The target is the chloroplast ATP synthase epsilon chain from Pentapetalae.

Target sequence: MTLKLCVLTPNRIVWDSEVKEIILSTNSGQIGILPNHAPIATAVDIGILRIRLNDQWVTMALMGGFARIGNNEITVLVNDAEKGSDIDSLEAQQTLEIAEANFRKAEGKRQTIEANLALRRARTRVEAINAIS

Starting nanobody, numbered sequentially along the chain: EVQLLESGGGEVQPGGSLRLSCAASGFTVGSAWMSWYRQAPGKQREWVSTIFTEGETYYAESVKGRFTISRDNAKNTLYLQMSSLRAEDTAVYYCAKYSGDGPYSPPGPPSWGQGTLVTVKP

Folding the sequences together gives this model.
Amino acid sequence: MTLKLCVLTPNRIVWDSEVKEIILSTNSGQIGILPNHAPIATAVDIGILRIRLNDQWVTMALMGGFARIGNNEITVLVNDAEKGSDIDSLEAQQTLEIAEANFRKAEGKRQTIEANLALRRARTRVEAINAIS
Amino acid sequence: EVQLLESGGGEVQPGGSLRLSCAASGFTVGSAWMSWYRQAPGKQREWVSTIFTEGETYYAESVKGRFTISRDNAKNTLYLQMSSLRAEDTAVYYCAKYSGDGPYSPPGPPSWGQGTLVTVKP
């Protein structure tokens, strides 16, 4: 039994295939989805999507959005998504260092919120690379 | 033919309110997943809010508590009520219709409106 997974950004389809299982990060924690899971709809937080093909897991960094599950179909609509294997590890690490520095420099409520979001995005991209290994 | 026409954008002071409308034709708004997206100058388009066919609503964290998505099926129109507007809300706002029929259909490519500009003065 399989699930039909579609991961979309505003500009493109990032993933469109049958999969065995996913683990999705939501605003209330991680959830695992197997075939015949009860219907749900949920906000998707900045975090890792894990996708199980036969005996192989693929990771994807998601930049927030929403997901809907039902009838063995999963639609994930996010602002951006990158497979861990597609992320340049040097660029991702450099982006993380910049985001960390900007968070330390942030002043006032607005700058701190924006810097924290950038930091969370950068950490998630690095996590997606590292989870492959 | 699916058509989406956004309106209601304009200039507003910080803390102000606007209501955006998206007039739809070629389908019934209550039968589709409907979303608002926005694109600030120099930035990628980002998700703002979605209303599902059964009426459940979801919001991006940056707009929770300030924006409300709704629809009027009799007028075949989607709305975004925006309040407590901030400079960072300045963007072109787009209405989007996902192509599936029914609550769990896989989406095809979204249909987009032309957008309506919201400017929140500094």

All structures and outcomes here come from computation, and none has been measured in an experiment.

Q: What does Thr50Val do in the binder's CDR2?

A: It is computed to be strongly favorable, and this candidate becomes the baseline. Both side chains rest against target Phe66, which binder Tyr98 now touches too. Valine replaces a hydroxyl with a methyl at nearly the same size, which probably suits the nonpolar ring better.

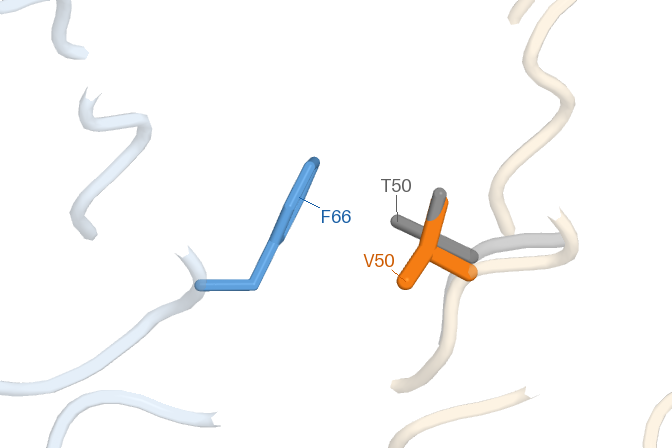
Thr50Val beside target Phe66, with the old side chain in gray, the new one in orange and the target in blue. These views use one predicted model apiece and draw its polar contacts as dashes; the text follows the consensus of the predictions, so the two can differ.

Q: How does Pro106Lys fare in CDR3?

A: The mutation is computed to be unfavorable and is dropped. Proline touches target Thr75, whereas lysine forms a salt bridge with target Asp16, and binder Tyr98 leaves target Phe66. The new charge pair may not repay the cost of ordering a long, flexible side chain.

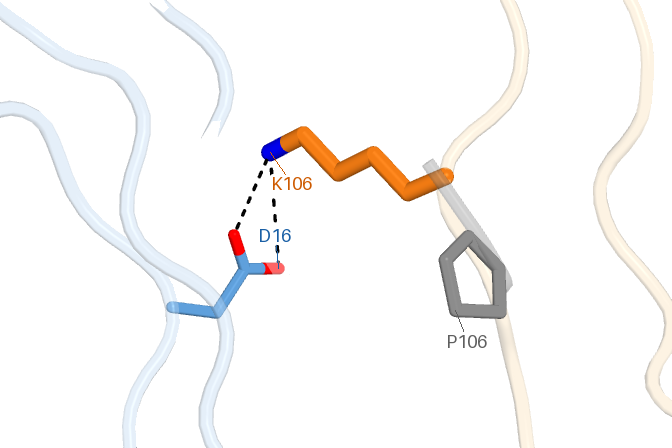
Pro106Lys with target Asp16, the old binder overlaid on the new pose.

Q: What follows from Ser35Asp in CDR1?

A: The computed effect is strongly unfavorable, so serine stays. It only grazes target Phe66, yet with aspartate the binder cannot be placed reliably. A charge beside that hydrophobic ring is plausibly costly.

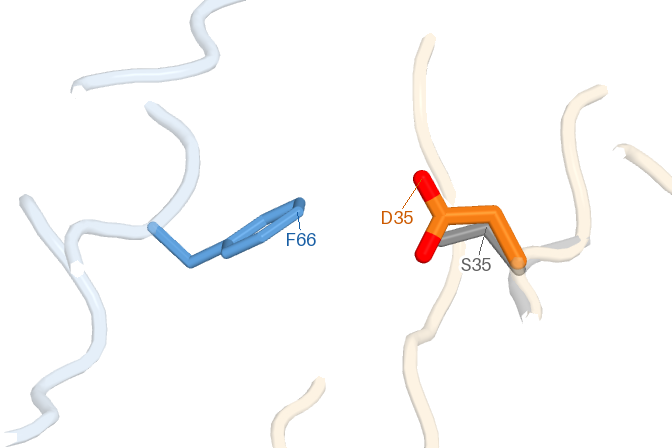
Ser35Asp near target Phe66, the variant overlaid on the baseline pose.

Q: And Tyr104Phe, which removes a hydroxyl from CDR3?

A: This candidate is computed to be highly unfavorable and is set aside. Tyrosine lies along target Arg68, Ile69, Gly70 and Asn71, with a backbone hydrogen bond to Thr75. Phenylalanine yields no dependable binding arrangement. The hydroxyl seems to matter, though these contacts do not show why.

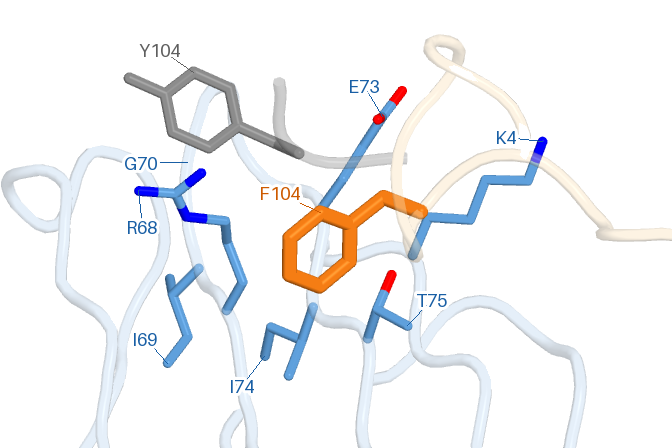
Tyr104Phe overlaid on the baseline pose, near target residues including Arg68, Ile69, Gly70 and Thr75.

Q: What happens with Trp33Phe in CDR1?

A: It comes out strongly unfavorable in the computation, and tryptophan remains. The indole spans target Phe66, Arg68, Thr75 and Leu77, while the phenylalanine candidate has no trustworthy pose. A single ring may be too small to cover this patch.

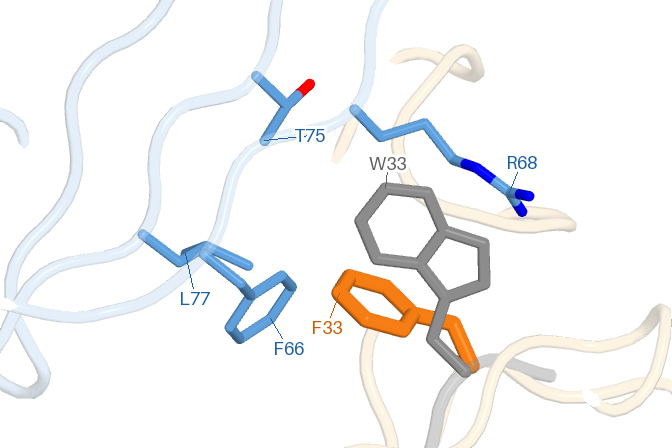
Trp33Phe overlaid on the baseline pose, with target Phe66, Arg68, Thr75 and Leu77.

Q: Where does Pro103Tyr, in CDR3, lead?

A: The change is computed to be unfavorable, leaving the baseline as it is. Proline makes a backbone hydrogen bond to target Arg68. Tyrosine both hydrogen-bonds to that arginine and leans against it, while binder Tyr98 loses target Phe66. Proline's restraint on the loop may be worth more than the added contact.

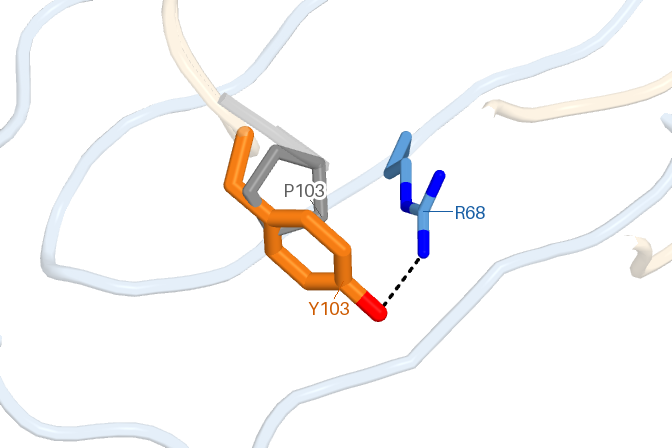
Pro103Tyr beside target Arg68.

Q: What about a small polar residue in CDR1, Trp33Asn?

A: Asparagine is computed to be very unfavorable and is not kept. Tryptophan's broad contact with target Phe66, Arg68, Thr75 and Leu77 gives way to an uncertain placement of the binder. A short amide presumably cannot replace so much nonpolar surface.

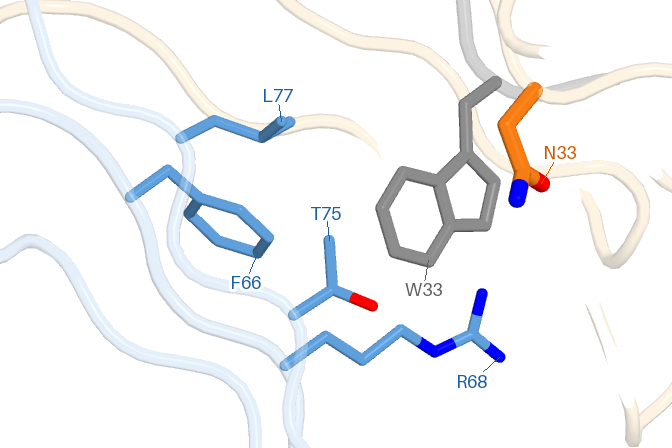
Trp33Asn with target Phe66, Arg68, Thr75 and Leu77.

Q: How does the design respond to Glu54Tyr in CDR2?

A: The computed response is sharply unfavorable, so glutamate stays. It forms a salt bridge with target Arg68, and with tyrosine no convincing complex emerges. Losing the negative charge is the likely cause.

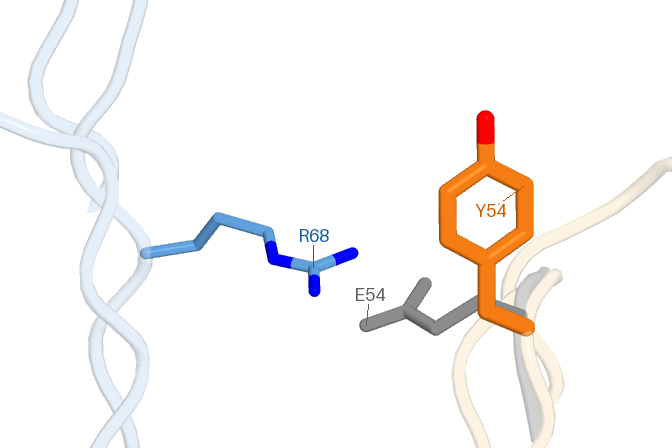
Glu54Tyr near target Arg68, the variant overlaid on the baseline pose.

Q: What does Trp33Tyr give, with its ring and polar tip?

A: It is computed to be strongly unfavorable and is discarded. Where tryptophan covers target Phe66, Arg68, Thr75 and Leu77, tyrosine leaves the binder without a reliable position. Taken with phenylalanine and asparagine, this suggests that the indole's size and shape matter beyond aromaticity or hydrogen bonding alone.

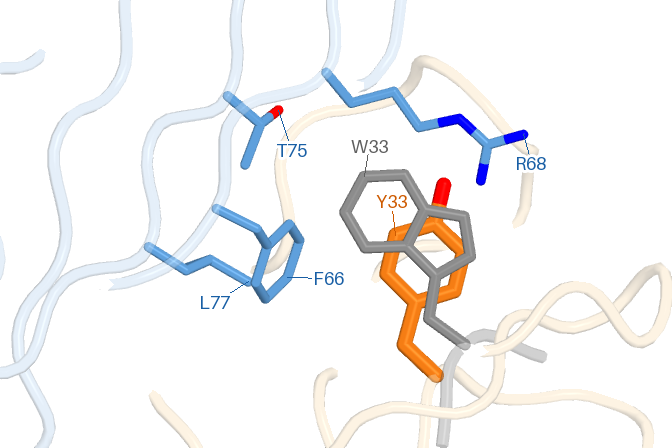
Trp33Tyr among target Phe66, Arg68, Thr75 and Leu77.

Q: What is the effect of Tyr58Leu in CDR2?

A: Leucine is computed to be highly favorable, and it joins Val50 in the baseline. Tyrosine touches target Ala41 and Thr42 and hydrogen-bonds to the Ala41 backbone. Leucine keeps both neighbors without that bond, so a compact hydrophobic group may fit this strand better. Elsewhere, binder Pro110 gains target Pro10 and binder Tyr98 loses target Phe66. That loss accompanies an improvement here, so it is a doubtful explanation for the earlier setbacks.

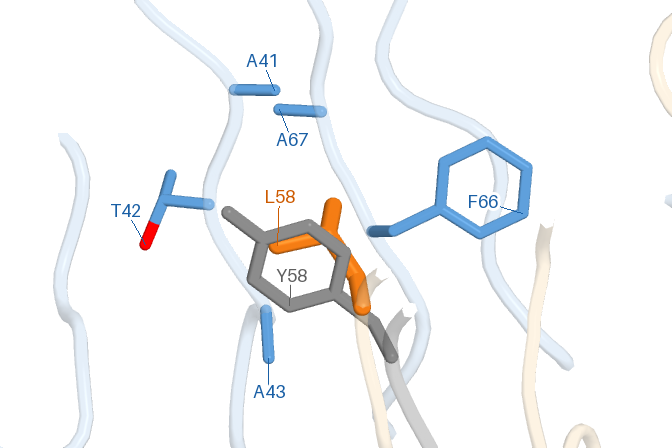
Tyr58Leu with target Ala41, Thr42, Ala43, Phe66 and Ala67.

Q: Suppose binder position 50 grows, with Val50Phe?

A: The result is computed to be strongly unfavorable, and valine is retained. Valine touches target Phe66, while phenylalanine also reaches Leu77. Binder Leu58 gains target Phe66, and binder Pro110 loses target Pro10. The larger ring may crowd the interface, although the contacts alone do not establish this.

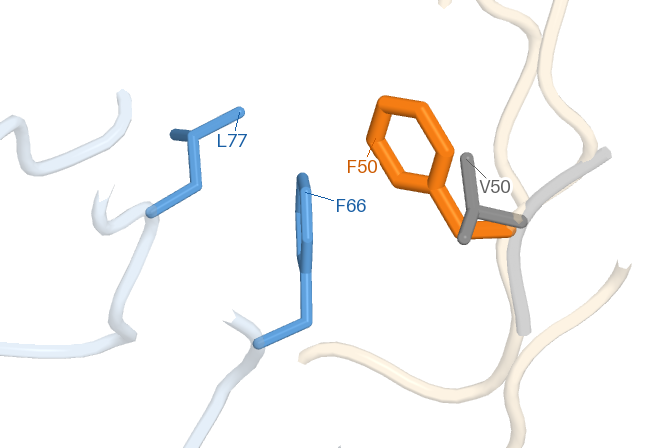
Val50Phe beside target Phe66 and Leu77.

Q: What comes of Glu54Gln, which swaps an acid for its amide?

A: Computation finds it very unfavorable, and the baseline stands. Glutamate pairs with target Arg68, whereas the glutamine candidate cannot be positioned with confidence. Because the two side chains have almost the same shape, the result points to charge as the key property.

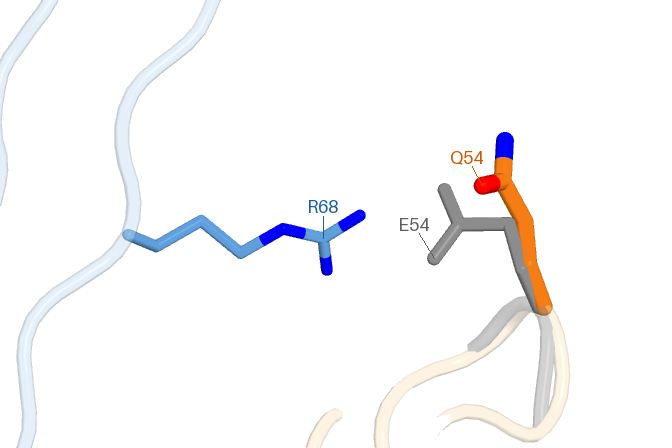
Glu54Gln overlaid on the baseline pose, beside target Arg68.

Q: And a large aromatic group at that position, Glu54Trp?

A: This mutation is computed to be strongly unfavorable and is left behind. The salt bridge to target Arg68 disappears, and the binder adopts a different pose with tryptophan against target Leu77. As with tyrosine and glutamine, a neutral side chain appears unable to stand in for the acid.

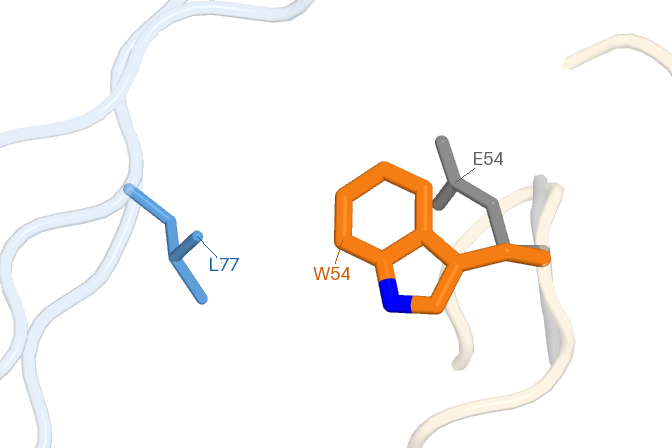
Glu54Trp with target Leu77, the old binder overlaid on the new pose.

Q: How does Pro106Val compare with the baseline?

A: It is computed to be roughly neutral, so proline stays. In this baseline proline touches target Cys6, and valine touches Leu8 instead. Binder Tyr104 gains a backbone hydrogen bond to target Thr75, and binder Pro109 meets target Asn11 and Arg12. Meanwhile binder Pro107 and Pro110 lose target Leu8 and Pro10, respectively. These changes seem to cancel, suggesting that a small nonpolar residue is tolerated where lysine is not.

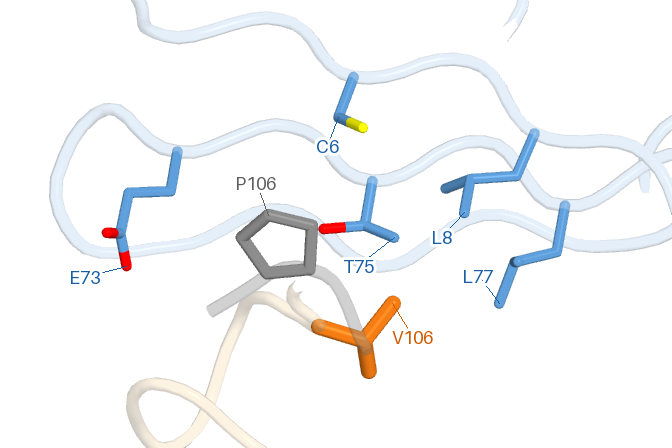
Pro106Val with target Cys6, Leu8, Glu73, Thr75 and Leu77.

Q: What does Phe52Leu do in CDR2?

A: Its computed effect is heavily unfavorable, and phenylalanine is kept. The ring sits against target Ala41, Phe66 and Arg68, which leucine scarcely reaches. The pose shifts, binder Glu56 forms a salt bridge with target Arg68, and binder Tyr104 loses target Ile69. The new charge pair apparently cannot make up for the missing ring.

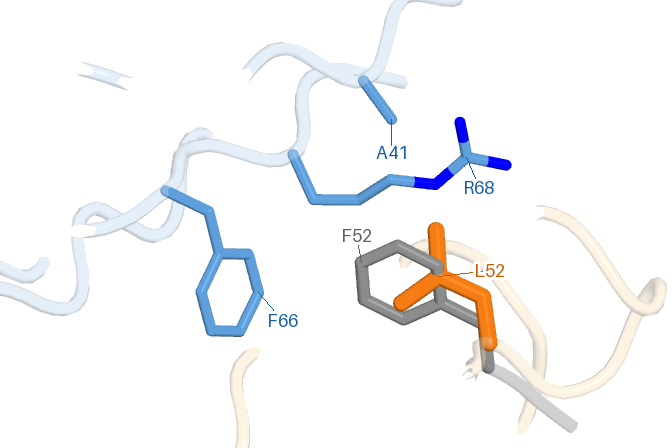
Phe52Leu with target Ala41, Phe66 and Arg68.

The best design overall carries Thr50Val and Tyr58Leu. It is computed to be far more favorable than the start, and its interface is predicted with confidence.

Final sequence: EVQLLESGGGEVQPGGSLRLSCAASGFTVGSAWMSWYRQAPGKQREWVSVIFTEGETLYAESVKGRFTISRDNAKNTLYLQMSSLRAEDTAVYYCAKYSGDGPYSPPGPPSWGQGTLVTVKP

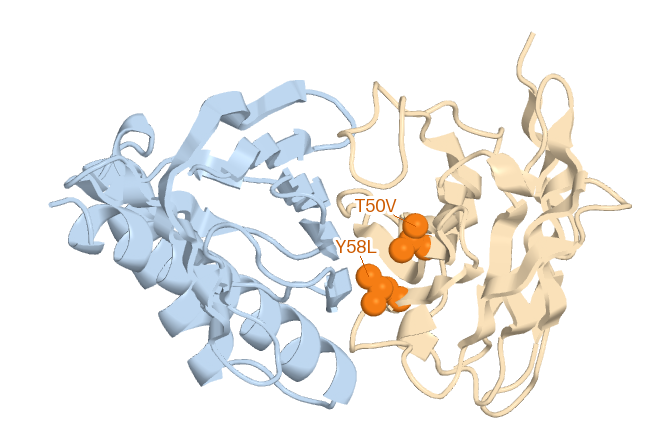
The final complex, with the target in pale blue, the binder in pale orange, and binder Val50 and Leu58 as orange spheres.

What does this target want from a binder? The predictions favor close nonpolar coverage of the strand surface around target Phe66, together with a negative partner for target Arg68. On the binder, that means tryptophan at 33, phenylalanine at 52 and glutamate at 54, with tyrosine at 104 lying along target Arg68 through Asn71. Modest aliphatic side chains do best at 50 and 58: valine against target Phe66, and leucine against target Ala41 and Thr42.

The modelled framework also takes part, although no candidate tests it. Binder Trp47 contacts target Ala43, Gly65 and Phe66, while binder Tyr37 and Trp112 meet target Pro10.

The predictions argue against shrinking the binder's aromatic residues at 33 and 52, removing the charge at 54 or the hydroxyl at 104, placing a bulky ring at 50 or 103, and introducing aspartate at 35 or lysine at 106. They favor side chains that match the size and chemistry of their patch, even over alternatives that add a contact or a salt bridge.